# Tuning a minibinder against YhcF

The target is YhcF, a GntR-family DNA-binding transcriptional regulator from Bacillota.

Target sequence: MKSALDSNRPIYLQIKEAIEEDILNGRLAPEEQIPSNSQLVSHYNINPVTVLKGINLLVDEGIIFKKRGLGMYVSPDAPEKLKRRFSGAFFQEHVEPLTALAKPLGFTLREIHEMIDSAWKGEKK

Starting minibinder, 69 residues: STPAEDAFLVLEQEIEEPGYEPKSLEDVRKIAKRLVKELAKNPNYRKIFDKVSPEEMEEIYKELLKEFQ

Here is the predicted structure of the unmutated complex.
């Protein structure tokens, strides 16, 4: 679980994203119990309503579900849902900004390709 | 949101006992008071509940009961 929150972004979104990241990366498996609301409140030392807001977004999106009397659990299809959402947003969130910056800086498409190839191989520049 | 609204949201989410379905306002009061006592051990929860009057808590119990009907 993410250990620190960025004060410049809405806390409830960061709680939502921390759980999504753990699911996407396999740290939380389908049907596994996630930390309780009170555990999250204690871990981050934050307002319980803020935790609930983030949790309720995950419930509304079908990423987690409640088992009455037991707590919150990762939905069976959550990893696939998240993978599709993050992949579907990849162009707008990462590729478009890359090209929008690269063109005014004078990079050619070939130079960007070479930079991407280097990054994919783990080379530092 | 007000302290009473916040308290309702917290209790609404936390009010769970396996196999228990409260049938009366008194059942809800018992469960909610137990939950408040446990949650208020944490200052973040205590800050919310400390700001809610007994009259407001009674209205919260009535609203919680509706969720089991």
């Amino acid at each position: 679980m993410k250990s620190a929150l960025d004060s410049n972004r809405p806390i409830y979104l960061q709680i939502k994203e921390a759980i999504e990241e753990d699911i996407l990366n396999g740290r939380l498996a389908p049907e596994e119990q996630i930390p309780s609301n009170s555990q999250l409140v204690s871990h981050y030392n934050i307002n319980p309503v803020t935790v609930l807001k983030g949790i309720n977004l995950l419930v509304d999106e079908g990423i987690i579900f409640k088992k009455r009397g037991l707590g919150m659990y990762v939905s069976p299809d959550a990893p696939e849902k998240l993978k599709r959402r993050f992949s579907g947003a990849f162009f707008q969130e990462h590729v478009e900004p890359l090209t929008a910056l690269a063109k005014p800086l004078g990079f050619t498409l070939r130079e960007i390709h070479e930079m991407i190839d280097s990054a994919w191989k783990g080379e530092k520049k | 949101s007000t302290p009473a609204e916040d308290a309702f949201l917290v209790l609404e989410q936390e009010i769970e006992e396996p196999g228990y379905e409260p049938k009366s306002l008194e059942d809800v009061r018992k469960i909610a008071k137990r939950l408040v006592k446990e949650l208020a051990k944490n200052p973040n929860y205590r800050k919310i509940f400390d700001k809610v009057s007994p009259e407001e808590m009674e209205e919260i119990y009535k609203e919680l009961l509706k969720e089991f009907q």

All structures and binding effects here are predicted by a model, and none is an experimental result.

## The binder's first helix

What happens if two binder glutamates are shortened, with E12→D and E16→D? E12 only grazes the target's K66, while E16 forms a salt bridge with that lysine and rests against target G69. The predicted effect is neutral, so the starting design remains the incumbent, the best design so far. D12 has no lasting contact. D16 lies against target K66, R68 and G69 and trades the salt bridge for a hydrogen bond to the G69 backbone, possibly an even exchange.

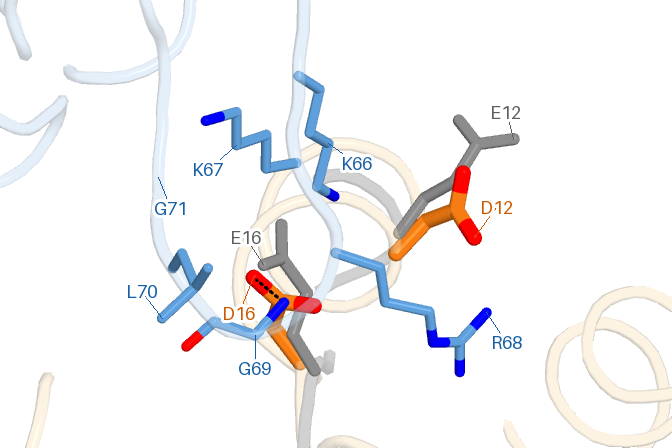
Binder mutations E16→D and E12→D, with old side chains in gray, new ones in orange and target residues K66 through G71 in blue. These views use one predicted model apiece and draw its polar contacts as dashes; some don't hold up in repeat predictions, and the text doesn't count them.

What if E16→D comes with V10→I and Q13→H instead? Binder E16 pairs with target K66, V10 brushes target P48 and L52, and Q13 leans on target L52 and makes a backbone hydrogen bond with K66. The modelled interface improves, and this design becomes the incumbent.

I10 settles against target P48 and V49, H13 keeps the L52 contact and hydrogen-bonds to target N37, and D16 forms a salt bridge with target R68. Binder E14 loses its own bond to N37. Isoleucine's extra carbon plausibly covers more nonpolar surface, and histidine's ring can both pack and hydrogen-bond, but the trial cannot assign the credit.

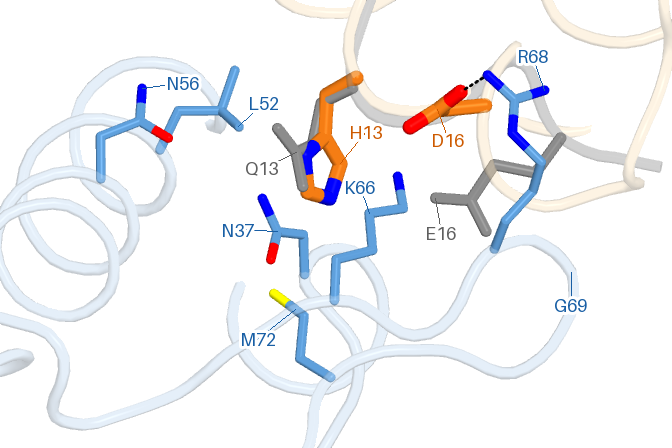
Binder Q13→H and E16→D, shown with target N37, L52, K66 and R68.

## The scaffold and the third helix

Do I60→V and E67→R, in the binder's fourth helix, make a difference? Neither original residue keeps a contact with the target. Predicted affinity increases, and both mutations are carried forward. The new residues make no stable contact either, while binder D16 stops packing against target K66 and binder N44 leaves target P48. The contacts do not explain the gain.

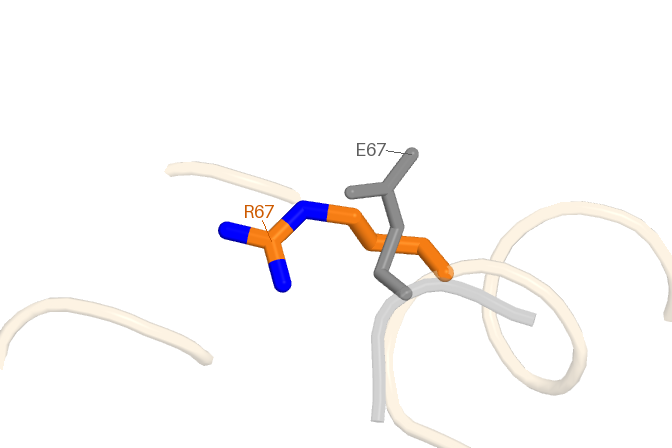
Binder E67→R, with no target residue near enough to draw.

What does a hydroxyl add in F8→Y? Binder F8 sits in the first helix without engaging the target. Predicted affinity is about the same, and the incumbent stays. Y8 also stays out of the interface, so its hydroxyl presumably finds no partner there.

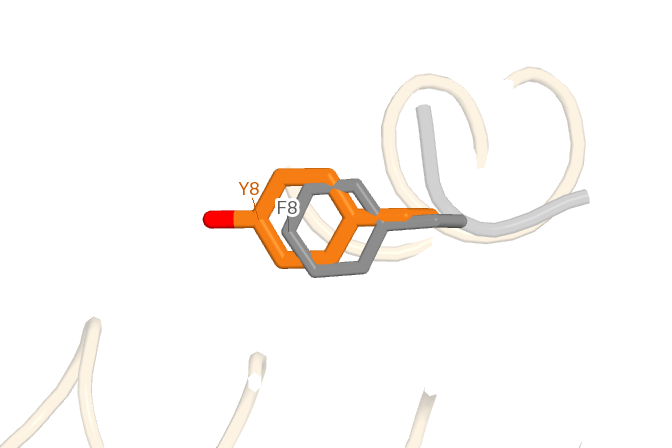
Binder F8→Y, with no target residue within drawing range.

How does the binder's third helix take N44→Q and Y45→M? N44 touches target V41 and I46 and hydrogen-bonds to target N45, while binder Y45 lies across target S38, V41 and P48. The modelled interface deteriorates sharply, and the pair is dropped. Q44 touches target N45 and I46 without the hydrogen bond, and M45 keeps target V41 and P48 but loses S38. A flexible methionine may be a poor substitute for a broad ring with a polar tip, though neither mutation is isolated here.

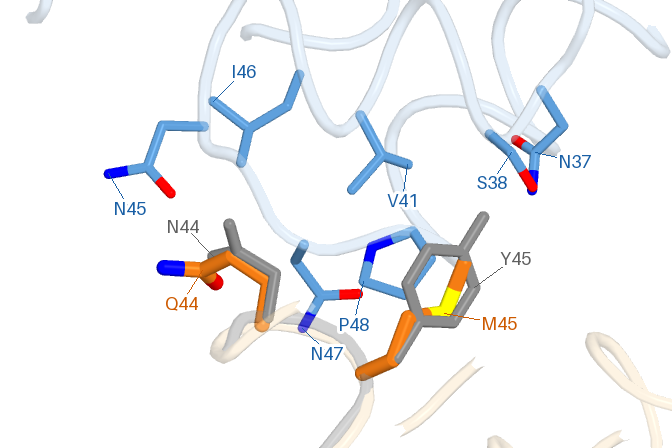
Binder N44→Q and Y45→M beside target S38, V41, N45, I46 and P48.

Does reversing a charge with R34→E matter? R34, in the binder's second helix, has no persistent target contact. The variant ties with the incumbent in silico and is not kept. E34 makes no contact either. Elsewhere, binder I15 and D16 gain backbone hydrogen bonds with target R68 and G69 respectively, and D16 packs against R68, to no evident benefit.

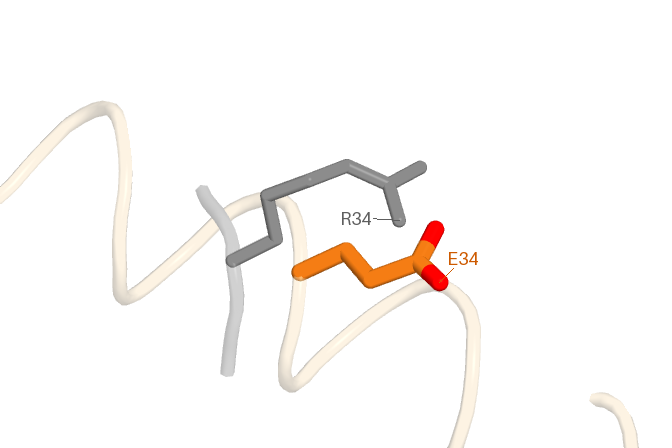
Binder R34→E, with no target residue close enough to show.

## The first helix, the loops and their neighbours

What comes of shortening a binder loop residue with E21→D? E21 pairs with target R68 in the starting design but has no stable partner in the incumbent. The predicted effect is neutral, and E21 stays. D21 is equally unengaged, which probably explains the tie.

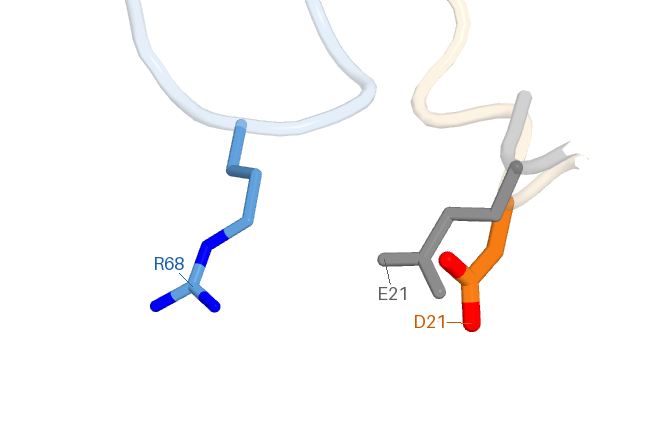
Binder E21→D near target R68.

How do H13→Q, E14→I and I48→N fare together? Binder H13 contacts target N37 and L52, E14 skims that same N37, and binder I48 rests on target P48. By the model, the variant is far less likely to bind, and the incumbent stands. The binder cannot be placed reliably, so there are no new contacts to read. Losing the histidine ring or setting a polar asparagine against proline could each contribute, as could the change at position 14.

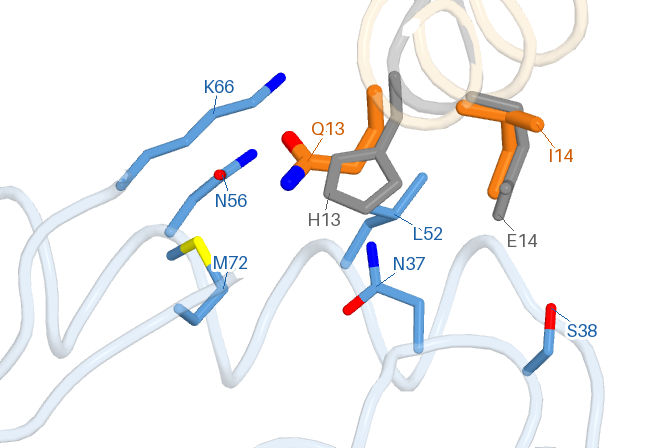
Binder H13→Q and E14→I, with target N37, S38, L52 and M72.

What about D6→I, L9→V and N42→D? Binder D6 sits against target V49, L9 lightly touches target V49 and L52, and the loop residue N42 hydrogen-bonds to target S42. Predicted affinity decreases steeply, and none of the three is kept. The model finds no trustworthy arrangement for the complex. Aspartate lacks asparagine's hydrogen-bond donor, and two beta-branched residues may strain the first helix, but both explanations are conjecture.

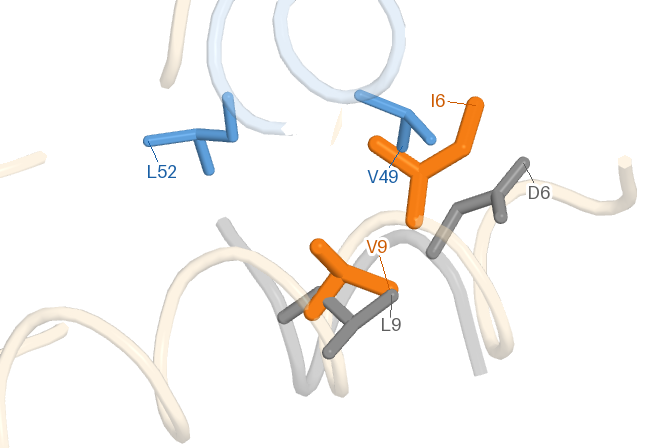
Binder L9→V and D6→I beside target V49 and L52.

What happens when I10→V accompanies N44→Q? Binder I10 covers target P48 and V49, and N44 engages target V41, N45 and I46. The modelled interface holds about level, leaving the incumbent in place. V10 makes only glancing contacts, but Q44 touches all three of N44's partners and hydrogen-bonds to target N45 and the backbone of N45 and N47. Binder Y45 also gains a bond to target N37.

These gains may offset looser packing at position 10. Since glutamine is tolerated here, Y45→M becomes the likelier cause of the loss when it accompanies N44→Q.

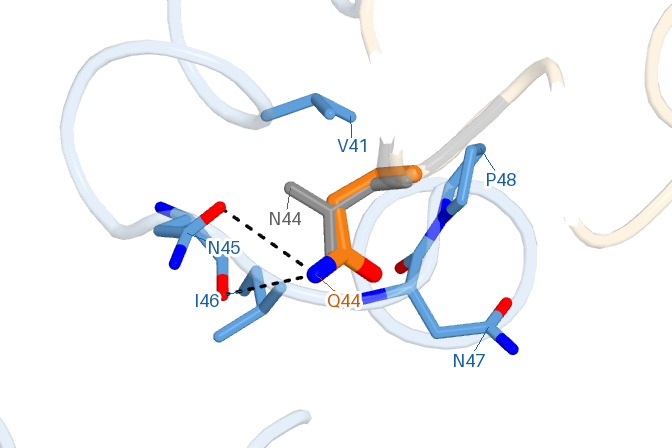
Binder N44→Q with target V41, N45, I46 and N47.

How does the binder respond to E21→W, N42→I and Y45→D? E21 has no regular partner, N42 bonds to target S42, and Y45 spans target S38, V41 and P48. The predicted effect is strongly negative, and the set is discarded. No dependable binding geometry emerges. Isoleucine's side chain cannot hydrogen-bond, and aspartate puts a charge where a ring covered largely nonpolar surface. Either could be costly, and a role for the tryptophan cannot be excluded.

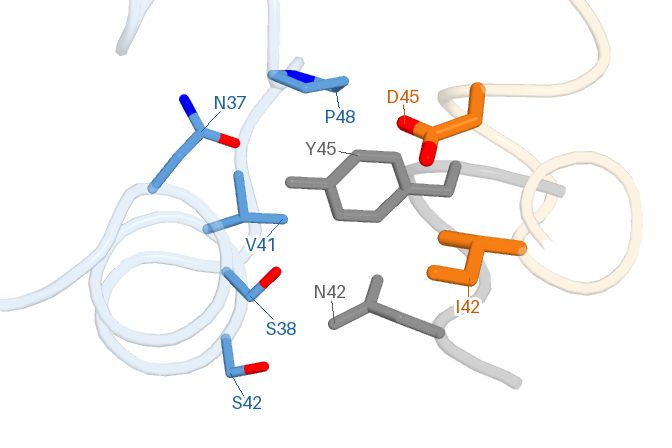
Binder Y45→D and N42→I, with target S38, V41, S42 and P48.

Does removing the loop's charge with E21→Q change anything? Binder E21 still holds no target residue. Predicted affinity hardly moves, so the incumbent is retained. Q21 is just as detached, suggesting that this charge matters little. Nearby, binder D16 and E17 gain backbone hydrogen bonds with target G69 and R68 respectively, and binder P18 settles onto G69.

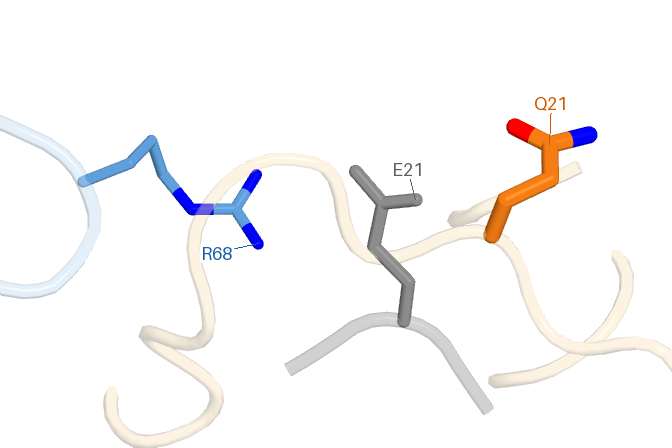
Binder E21→Q near target R68.

What follows from swapping rigidity for flexibility with P18→G? At the end of the binder's first helix, P18 only brushes target G69. The variant outperforms the incumbent in silico and takes its place.

G18 touches G69 just as lightly, but its neighbours shift. Binder D16 forms a backbone-to-backbone hydrogen bond with target G69 while giving up a salt bridge to target K66. Binder Y20 gains a backbone hydrogen bond with target R68, and H13 reaches target M72. Glycine probably frees the chain to lie along the target's loop.

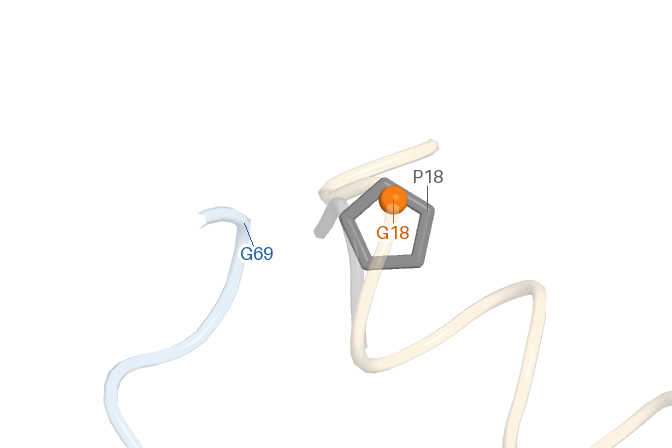
Binder P18→G next to target G69.

## The patch around target N37, L52 and M72

How do H13→W and Y45→L play out? Binder H13 nestles among target N37, L52 and M72, while Y45 hydrogen-bonds to that N37 and covers target S38, V41 and P48. The pair underperforms badly in silico and is not adopted. The binder's placement becomes too uncertain to assign contacts. Tryptophan may be too bulky, and leucine lacks tyrosine's ring and hydroxyl, but their effects cannot be separated.

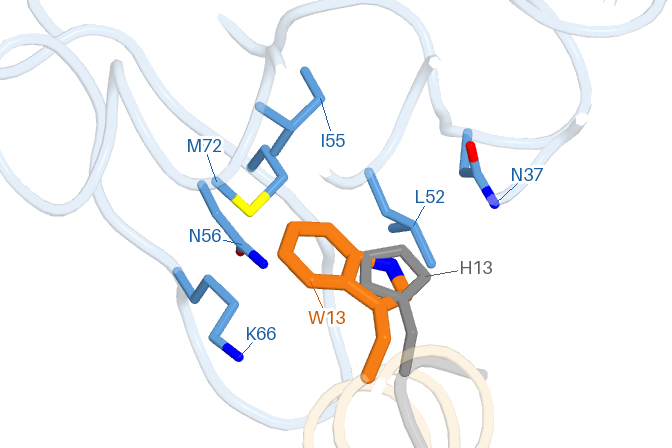
Binder H13→W among target N37, L52, N56 and M72.

What does H13→K do on its own? It replaces the binder ring that touches target N37, L52 and M72 with a flexible, charged chain. Predicted affinity decreases greatly, and histidine stays. K13 retains only L52, and although binder D16 regains its salt bridge with target K66 and packs against K66 and R68, that does not compensate. Lysine's narrow tip probably fills this partly nonpolar site poorly.

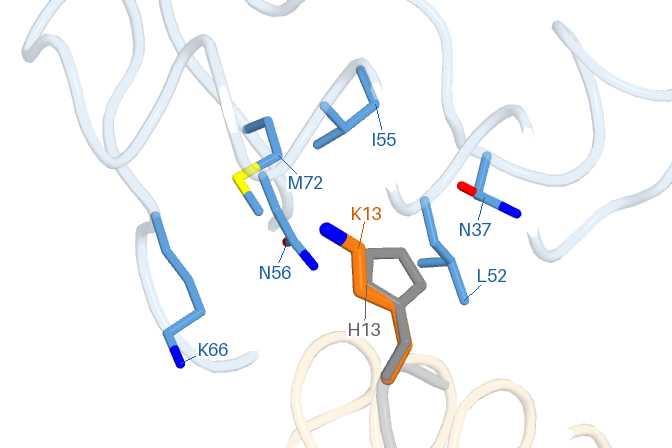
Binder H13→K, shown with target N37, L52, N56 and M72.

And what of H13→R? Binder H13 again starts against target N37, L52 and M72. By the model, the variant is about as likely to bind as the incumbent, which remains. R13 keeps target L52 and M72 and hydrogen-bonds to target N56. Elsewhere, binder D16 pairs with target K66, binder R67 comes near that like-charged lysine, and Y45 loses its bond to target N37. Positive charge alone thus seems not to be lysine's problem: arginine's flat head may pack and bond much as a ring does.

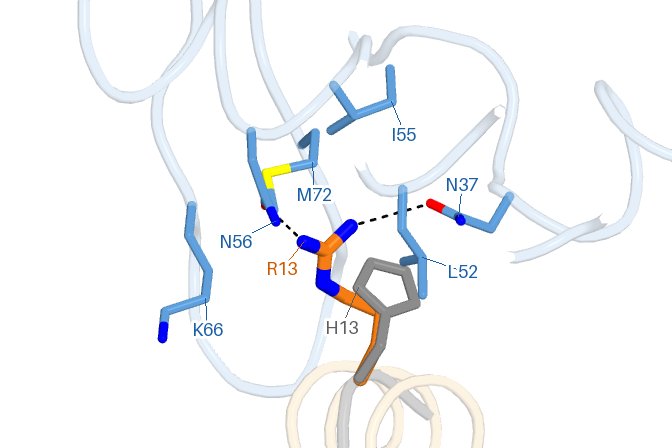
Binder H13→R alongside target N37, L52, N56 and M72.

## What YhcF wants from a binder

The best design carries V10→I, Q13→H, E16→D, P18→G, I60→V and E67→R. It far outperforms the starting design in silico, and its interface is predicted with confidence.

Final sequence: STPAEDAFLILEHEIDEGGYEPKSLEDVRKIAKRLVKELAKNPNYRKIFDKVSPEEMEEVYKELLKRFQ

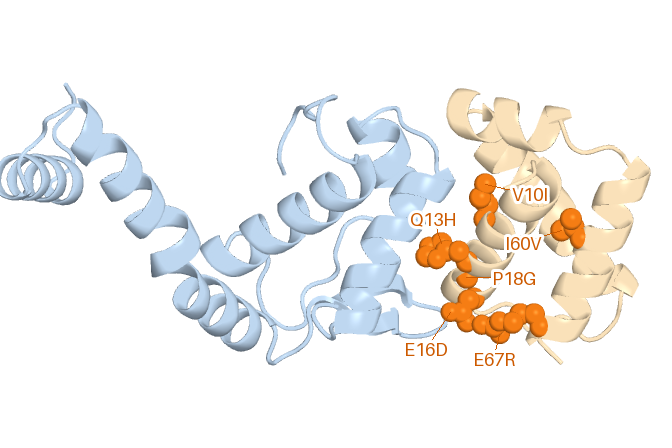
The whole final complex, with the target in pale blue, the binder in pale orange and side chains that differ from the start as orange spheres.

The predictions favor a flat, polar side chain at binder position 13, against target L52 and M72: histidine serves, and arginine does about as well. They also favor keeping binder Y45, which covers target S38, V41 and P48 and bonds to N37. Every variant lacking it fares far worse, although each carries other mutations too.

Around these, the favored design sets nonpolar I10 and I48 on target P48, with I10 and D6 against target V49. Binder amides supply hydrogen bonds, from N42 to target S42 and from N44, or perhaps glutamine, to target N45. Along the target's R68 to G71 stretch, the model favors a flexible binder G18, accompanied by a salt bridge from D16 and backbone hydrogen bonds involving D16, E17 and Y20.

The predictions argue against lysine at binder position 13 and, less certainly, against tryptophan there, losing the ring at 45, losing the amide at 42 or making 48 polar. The single mutations tried at binder positions 8, 21 and 34 make little predicted difference, while V60 and R67 help as a pair for reasons the contacts do not reveal.